Client: What surface of the target does this nanobody cover?

Consultant: It covers two helical stretches and neighbouring loops of EthD, an ethyl tert-butyl ether degradation protein from Gammaproteobacteria. The patch mixes acidic and hydrophobic side chains. All structures and binding effects here are inferred by computation, not measured.

Client: The target sequence is: MNEYVLVVYSNPAPGLEQEYNDWYNNQHLKDVLAQPGYISARRFKLTDFKLDEAMPDPSHQYVAFYNMVTDDPEKALNDMKTRVETGVIGLTEAMAPDFLAFCYAAASPMAYE

The starting nanobody is: QVQLQESGGGLVQAGGSLRLSCAKSGRPLAILGWGWFRQAPGKEREFVAAISEYNGRTNYADSVKGRFTILRDKGMNTAYLQMNSLEPEDTAVYYCAARYFSFSGIGEDYFWGQGTQVTVSS

Modelled complex:
């Protein structure tokens, strides 16, 4: 089986950050992890800390990482898309529509200190 | 392929009540929320009420607050508008709208119903 990560950048809709985080943390992560091939997930909020002030400002305040183990990442993504678009995986108006999602393949073994 | 059908309109005396229903049929959609809008003769279509599918959060136009209640039957493709203490100024064609999510149409896409007439006599 091959290892992948689905990286999803998103913003709360204006004034709805609490509802957005409630939905994401208490419903959406679980709904995604119920799908075959999605094995773990964690969300992060953008901080004011930068490696260097010259780095461009990101457009999204939150990112979710979904670790995937699957022999067929295209099917895993297409099934997710269908379940979201048919409402099997419920979304909320509290998530702004400008989200981005990217699937990356593992390019190395896990490295430890 | 997707349709919204309103029902429950009609003629009612001032001070009376009506309940509008909206049912979605056709292919499954990721419904985000429901809205009711109205258009009186010679006026622009105006917002009346909205409800979120996820948690039932509502918004109302100032002109209907306290008199109208929007409801939805979560996951059942149905929304309602309970209209109490009706006034002649509430006379209009009422439209149901459903807001939905699609990757190809990310943003504020709606399906609209055909409308139902509400007439409030003095």
């Amino acid at each position: 089986m091959n290892e992948y990560v689905l990286v999803v950048y998103s913003n709360p809709a204006p004034g709805l950050e609490q509802e957005y985080n409630d939905w994401y943390n208490n419903q959406h992560l679980k709904d995604v992890l119920a799908q075959p091939g999605y094995i773990s997930a964690r969300r992060f909020k953008l901080t004011d800390f930068k490696l260097d002030e010259a780095m461009p400002d990101p457009s999204h305040q939150y990112v979710a990482f979904y670790n995937m183990v699957t022999d067929d990442p295209e099917k895993a993504l297409n099934d997710m898309k269908t379940r979201v678009e048919t409402g099997v995986i419920g979304l909320t108006e509290a998530m702004a529509p400008d989200f981005l999602a990217f699937c990356y393949a593992a390019a190395s073994p896990m490295a430890y200190e | 392929q997707v349709q919204l059908q309103e029902s429950g309109g009609g003629l009612v005396q001032a001070g009376g009540s009506l309940r509008l229903s909206c049912a979605k049929s056709g292919r499954p959609l990721a419904i985000l929320g429901w809205g009711w809008f109205r258009q009186a003769p010679g006026k622009e279509r105006e917002f009346v009420a909205a409800i979120s599918e996820y948690n039932g959060r509502t918004n109302y136009a100032d002109s209907v607050k306290g008199r109208f209640t929007i409801l939805r039957d979560k996951g059942m493709n149905t929304a309602y508008l309970q209209m109490n203490s009706l006034e002649p100024e509430d006379t209009a064609v009422y439209y149901c709208a459903a807001r939905y999510f699609s990757f190809s149409g990310i943003g504020e896409d709606y399906f609209w119903g055909q409308g139902t007439q509400v007439t409030v006599s003095s």

How do they meet?

Consultant: Numbering each chain sequentially, the binder's CDR1 lies along target residues E85 to E93. CDR2 reaches the helix around target E19, and CDR3 sets two phenylalanines against target V84 and F99.

Client: The first step is A30N, in the binder's CDR1. What happens?

Consultant: The modelled interface improves, making this the incumbent, the best design so far. Alanine rests against target E85, and their backbones share a hydrogen bond. Asparagine keeps that bond, adds others to the backbone of target V84, I89 and L91, and nestles against G87, G90 and L91. An amide both donates and accepts hydrogen bonds, which probably suits this loop. Binder F103 loses its backbone bond to E85.

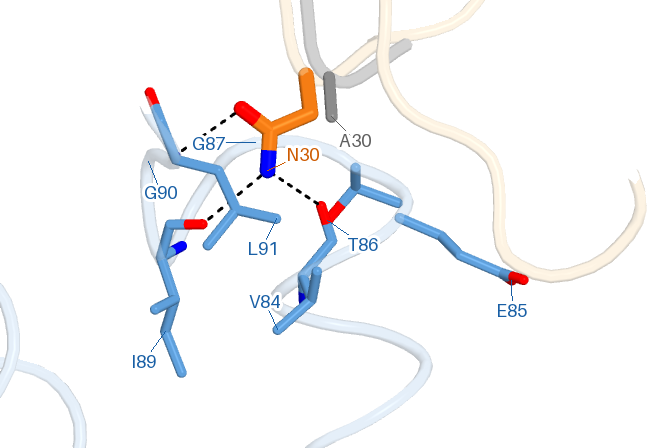
A30N beside target V84, E85, I89 and L91, with the old side chain gray, the new one orange and target residues blue. Here and below, any dashes link polar atoms that lie close in one sampled model; the text goes by what most predictions agree on, which may be fewer bonds.

Client: What about F103L, in CDR3?

Consultant: The modelled interface deteriorates, so F103 stays. Both side chains touch target K81, E85 and F99, but leucine misses V84. The larger ring seems to fill this site better.

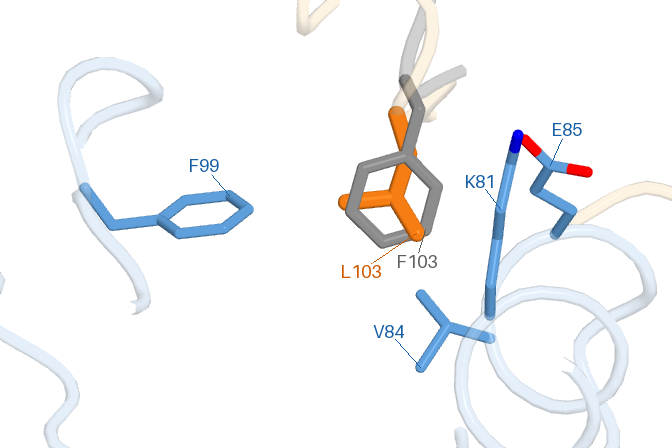
F103L with target K81, V84, E85 and F99.

Client: And L32R, in CDR1?

Consultant: It makes the modelled interface deteriorate sharply and is dropped. Leucine lies against target L91 and T92, whereas the arginine variant cannot be placed reliably. A long, charged side chain may fit poorly there.

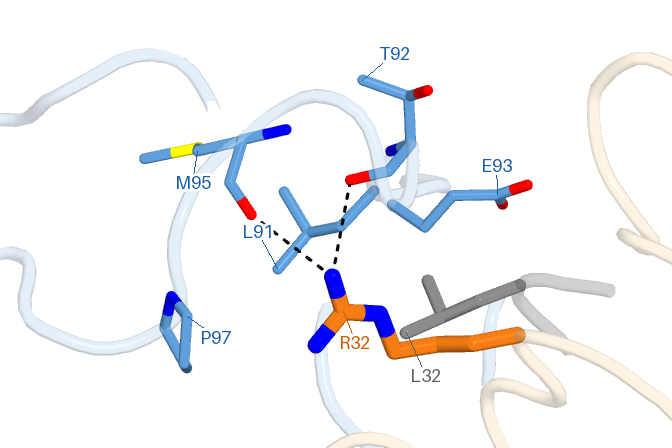
L32R with target L91, T92 and E93.

Client: What does N30K/S52D do, across CDR1 and CDR2?

Consultant: The modelled interface deteriorates greatly, and the incumbent stands. No dependable binding geometry emerges. Lysine replaces the amide that bonds to the target's backbone, while aspartate puts negative charge where serine grazes target E19 and E93. Either could be responsible.

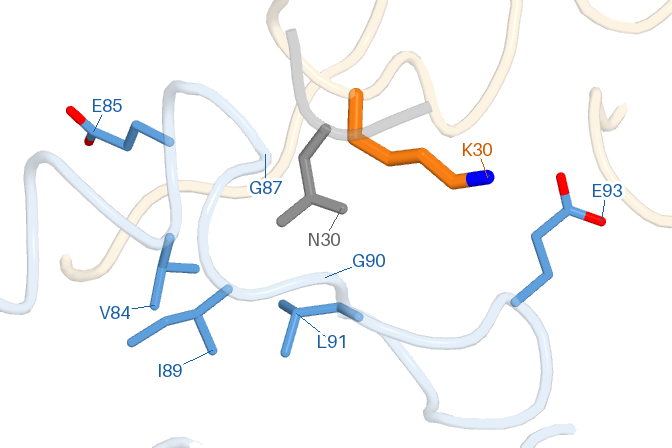
N30K with target V84, E85, I89 and L91.

Client: How does N30R fare alone?

Consultant: The modelled interface deteriorates severely, so N30 remains. The complex is too uncertain to read contacts from, but arginine is probably too long to reproduce asparagine's bonds to the target loop.

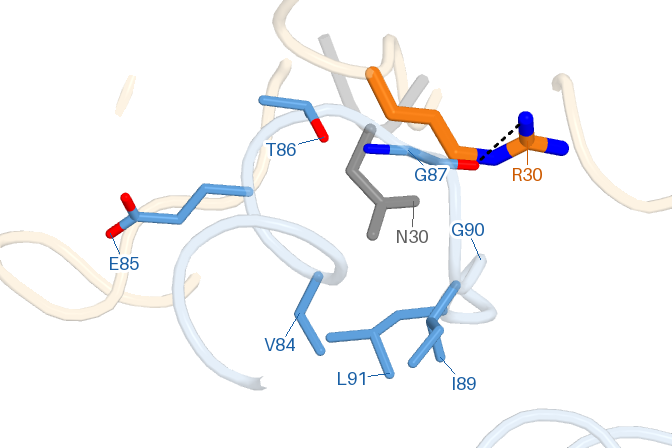
N30R with target V84, E85, I89 and L91.

Client: What follows from I106D, in CDR3?

Consultant: The modelled interface is essentially unchanged, and the mutation is not kept. Either residue only brushes target P97, which may explain the indifference. Binder S52 gains contact with target E93, without evident benefit.

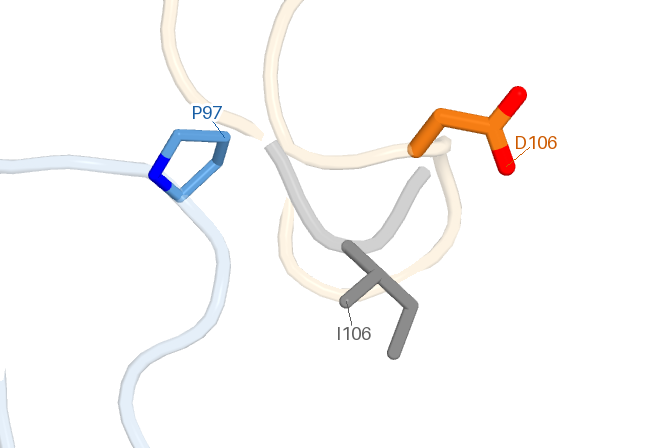
I106D with target P97.

Client: And L29D, in CDR1?

Consultant: Here the modelled interface deteriorates steeply, and leucine stays. It only skims target E85, T86 and G87, so its contacts don't explain why the variant has no trustworthy placement. Leucine may support the shape of CDR1, or aspartate may repel E85.

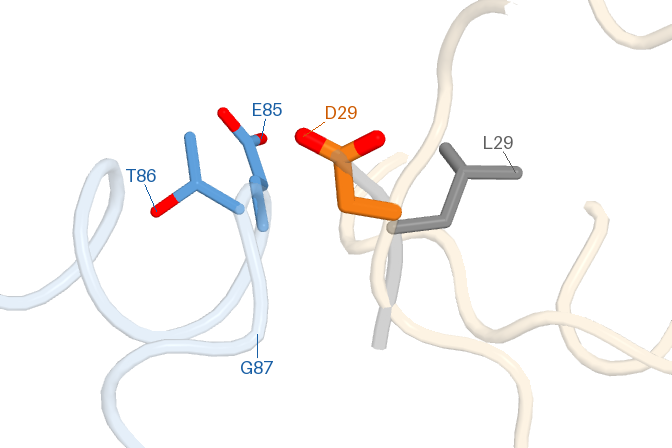
L29D with target E85, T86 and G87.

Client: What about N55H, in CDR2?

Consultant: The modelled interface holds about level, and the incumbent keeps N55. Asparagine hydrogen-bonds to target E19, while histidine bonds to that residue's backbone and to target D22. Meanwhile binder Y54 loses its E19 contact and its bonds to target D22 and the W23 backbone, so gains and losses plausibly cancel.

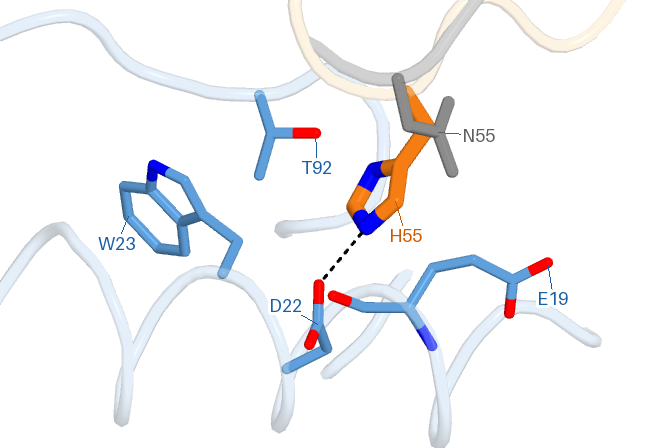
N55H with target E19, D22 and W23.

Client: How does N30S compare?

Consultant: With serine, the modelled interface deteriorates, so it is set aside. The bonds to the backbone of target V84 and E85 survive, but those to I89 and L91 go. Serine appears too short to span the loop, although binder F103 regains its backbone bond to E85.

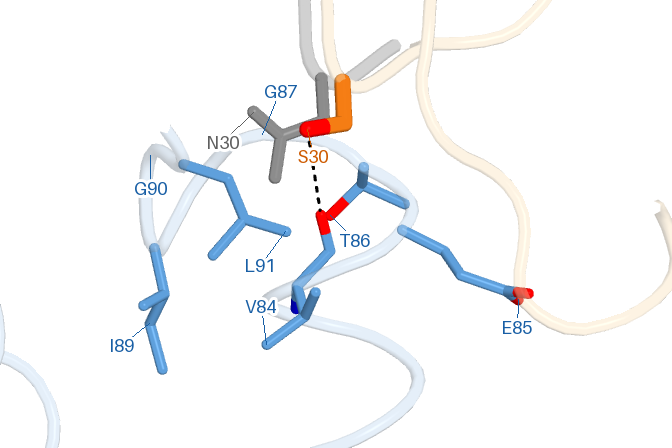
N30S with target V84, E85, I89 and L91.

Client: And L29D/F101W, in CDR1 and CDR3?

Consultant: The modelled interface deteriorates heavily, and neither is kept. Binder F101 sits against target V84, L91 and F99 in the incumbent, but the variant's arrangement is uncertain. L29D already does comparable damage alone, so this step says little about tryptophan.

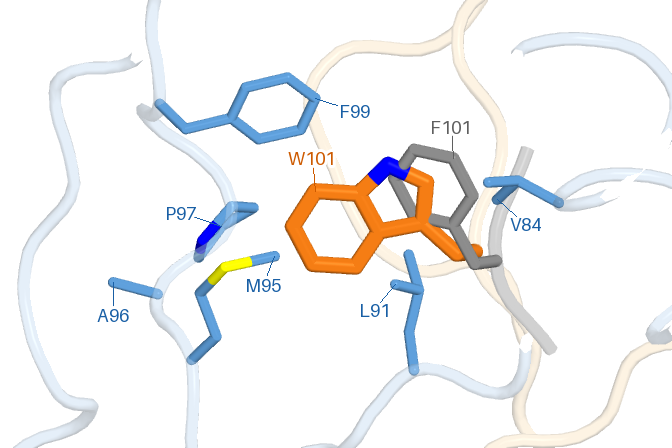
F101W with target V84, L91 and F99.

Client: What does N30Y do?

Consultant: It causes a large deterioration of the modelled interface and is discarded. No credible docking emerges. The bulky ring presumably cannot fit where asparagine tucks against target G87 and G90.

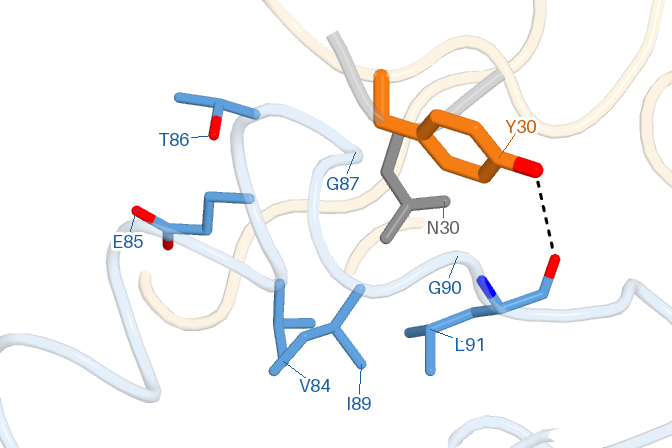
N30Y with target V84, G87, G90 and L91.

Client: What about E108Y, in CDR3?

Consultant: The modelled interface improves, and Y108 joins N30 in the incumbent. Glutamate hardly reaches target E93. Tyrosine lies against E93 and P97 and hydrogen-bonds to the backbone of target T92 and M95. Those contacts probably help, as may removing a negative charge near E93. Elsewhere, binder S102 and the F103 backbone gain bonds to target E85, while binder Y54 loses its bond to D22.

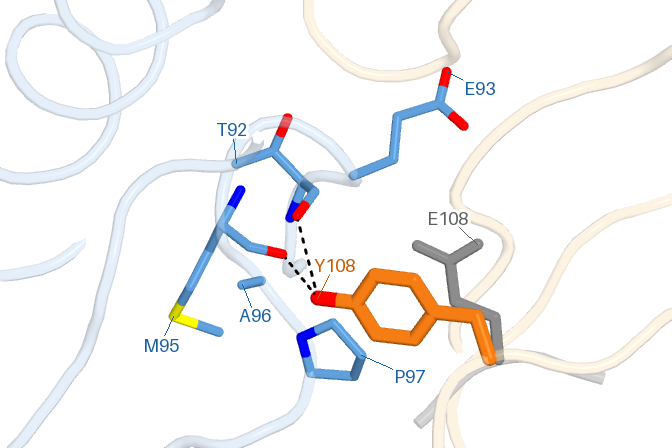
E108Y with target T92, E93, M95 and P97.

Client: On that background, what does N30D do?

Consultant: The modelled interface deteriorates sharply, so N30 is retained. Aspartate keeps the bonds to the backbone of target E85 and L91 but loses V84 and I89. Its side chain resembles asparagine's yet cannot donate hydrogen bonds to carbonyls, a likely cause. Among other shifts, binder R57 loses its salt bridge to target E93.

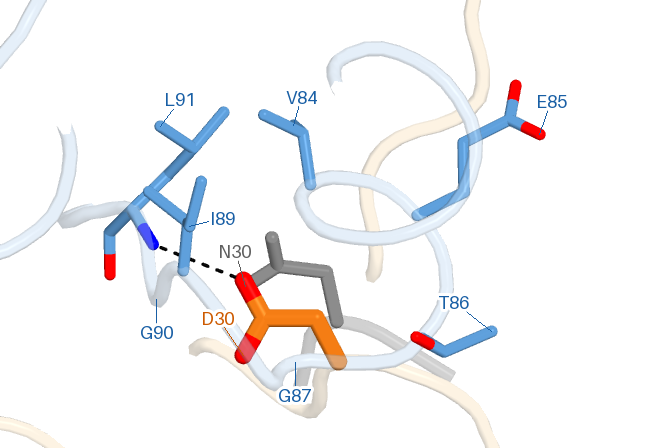
N30D with target V84, E85, I89 and L91.

Client: And N30A, restoring the starting residue?

Consultant: The modelled interface deteriorates greatly, leaving the incumbent in place. Alanine holds the backbone bond to target E85 and touches T86, but a methyl group cannot bond to V84, I89 or L91. Binder Y54 also loses its contacts with target E19 and the W23 backbone, and binder R57 its bridge to E93.

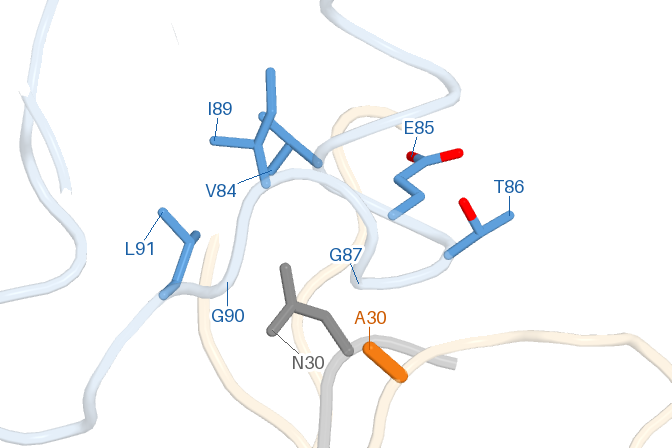
N30A with target V84, E85, T86, I89 and L91.

Client: How about G33S/I106N, in CDR1 and CDR3?

Consultant: Together they improve the modelled interface, and both enter the incumbent. Glycine has no lasting target contact, whereas serine hydrogen-bonds to target E93. Binder position 106 makes no consistent contact before or after. A hydroxyl suits that carboxylate, but neither mutation is tested alone, so the credit remains open.

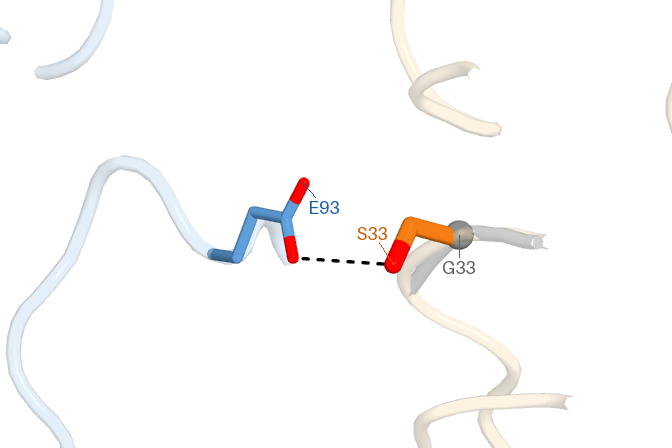
G33S with target E93.

Client: What happens with R99P, in CDR3?

Consultant: The modelled interface deteriorates severely, and R99 stays. Proline still touches target E93 but cannot form arginine's salt bridge. Binder R57 also loses its E93 bridge and its contact with target L16, and binder S102 its bond to E85. Both the lost charge and a distorted CDR3 could contribute.

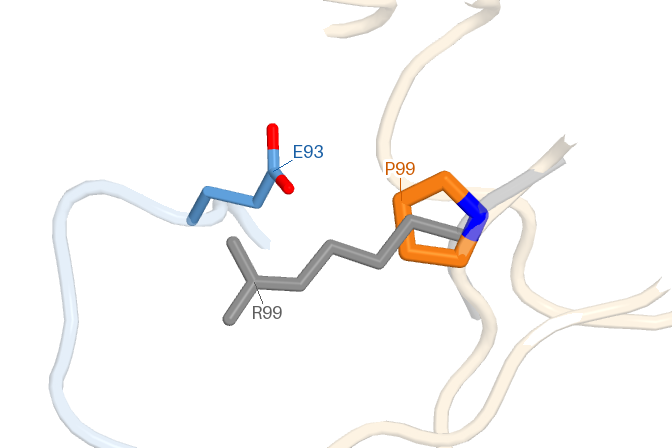
R99P with target E93.

Client: Which design is best overall?

Consultant: The one carrying A30N/G33S/I106N/E108Y. Its interface is confidently modelled and predicted to be far better than the starting one. Its sequence is: QVQLQESGGGLVQAGGSLRLSCAKSGRPLNILSWGWFRQAPGKEREFVAAISEYNGRTNYADSVKGRFTILRDKGMNTAYLQMNSLEPEDTAVYYCAARYFSFSGNGYDYFWGQGTQVTVSS

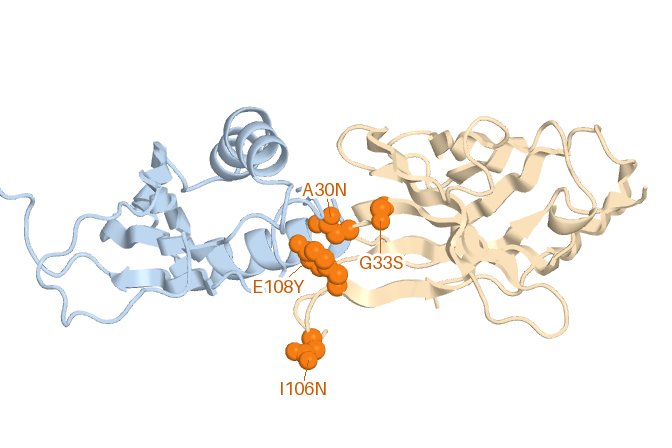
The whole final complex, with the target pale blue, the binder pale orange and side chains that differ from the start as orange spheres.

Client: So what does this target want from a binder?

Consultant: The predictions favor hydrogen bonds to its exposed backbone: asparagine at binder position 30 for target V84, I89 and L91, and tyrosine at 108 for target T92 and M95. Around target E19 and E93, they favor positive or hydrogen-bonding partners, supplied by binder R57, R99, N55 and possibly S33. Binder L32, Y54, F101 and F103 provide hydrophobic and aromatic packing, with phenylalanine preferred over leucine at 103.

They disfavor smaller, bulkier or charged replacements at binder position 30, arginine at 32, aspartate at 29 and proline at 99. Positions 55 and 106 appear more tolerant, at least of the mutations tried.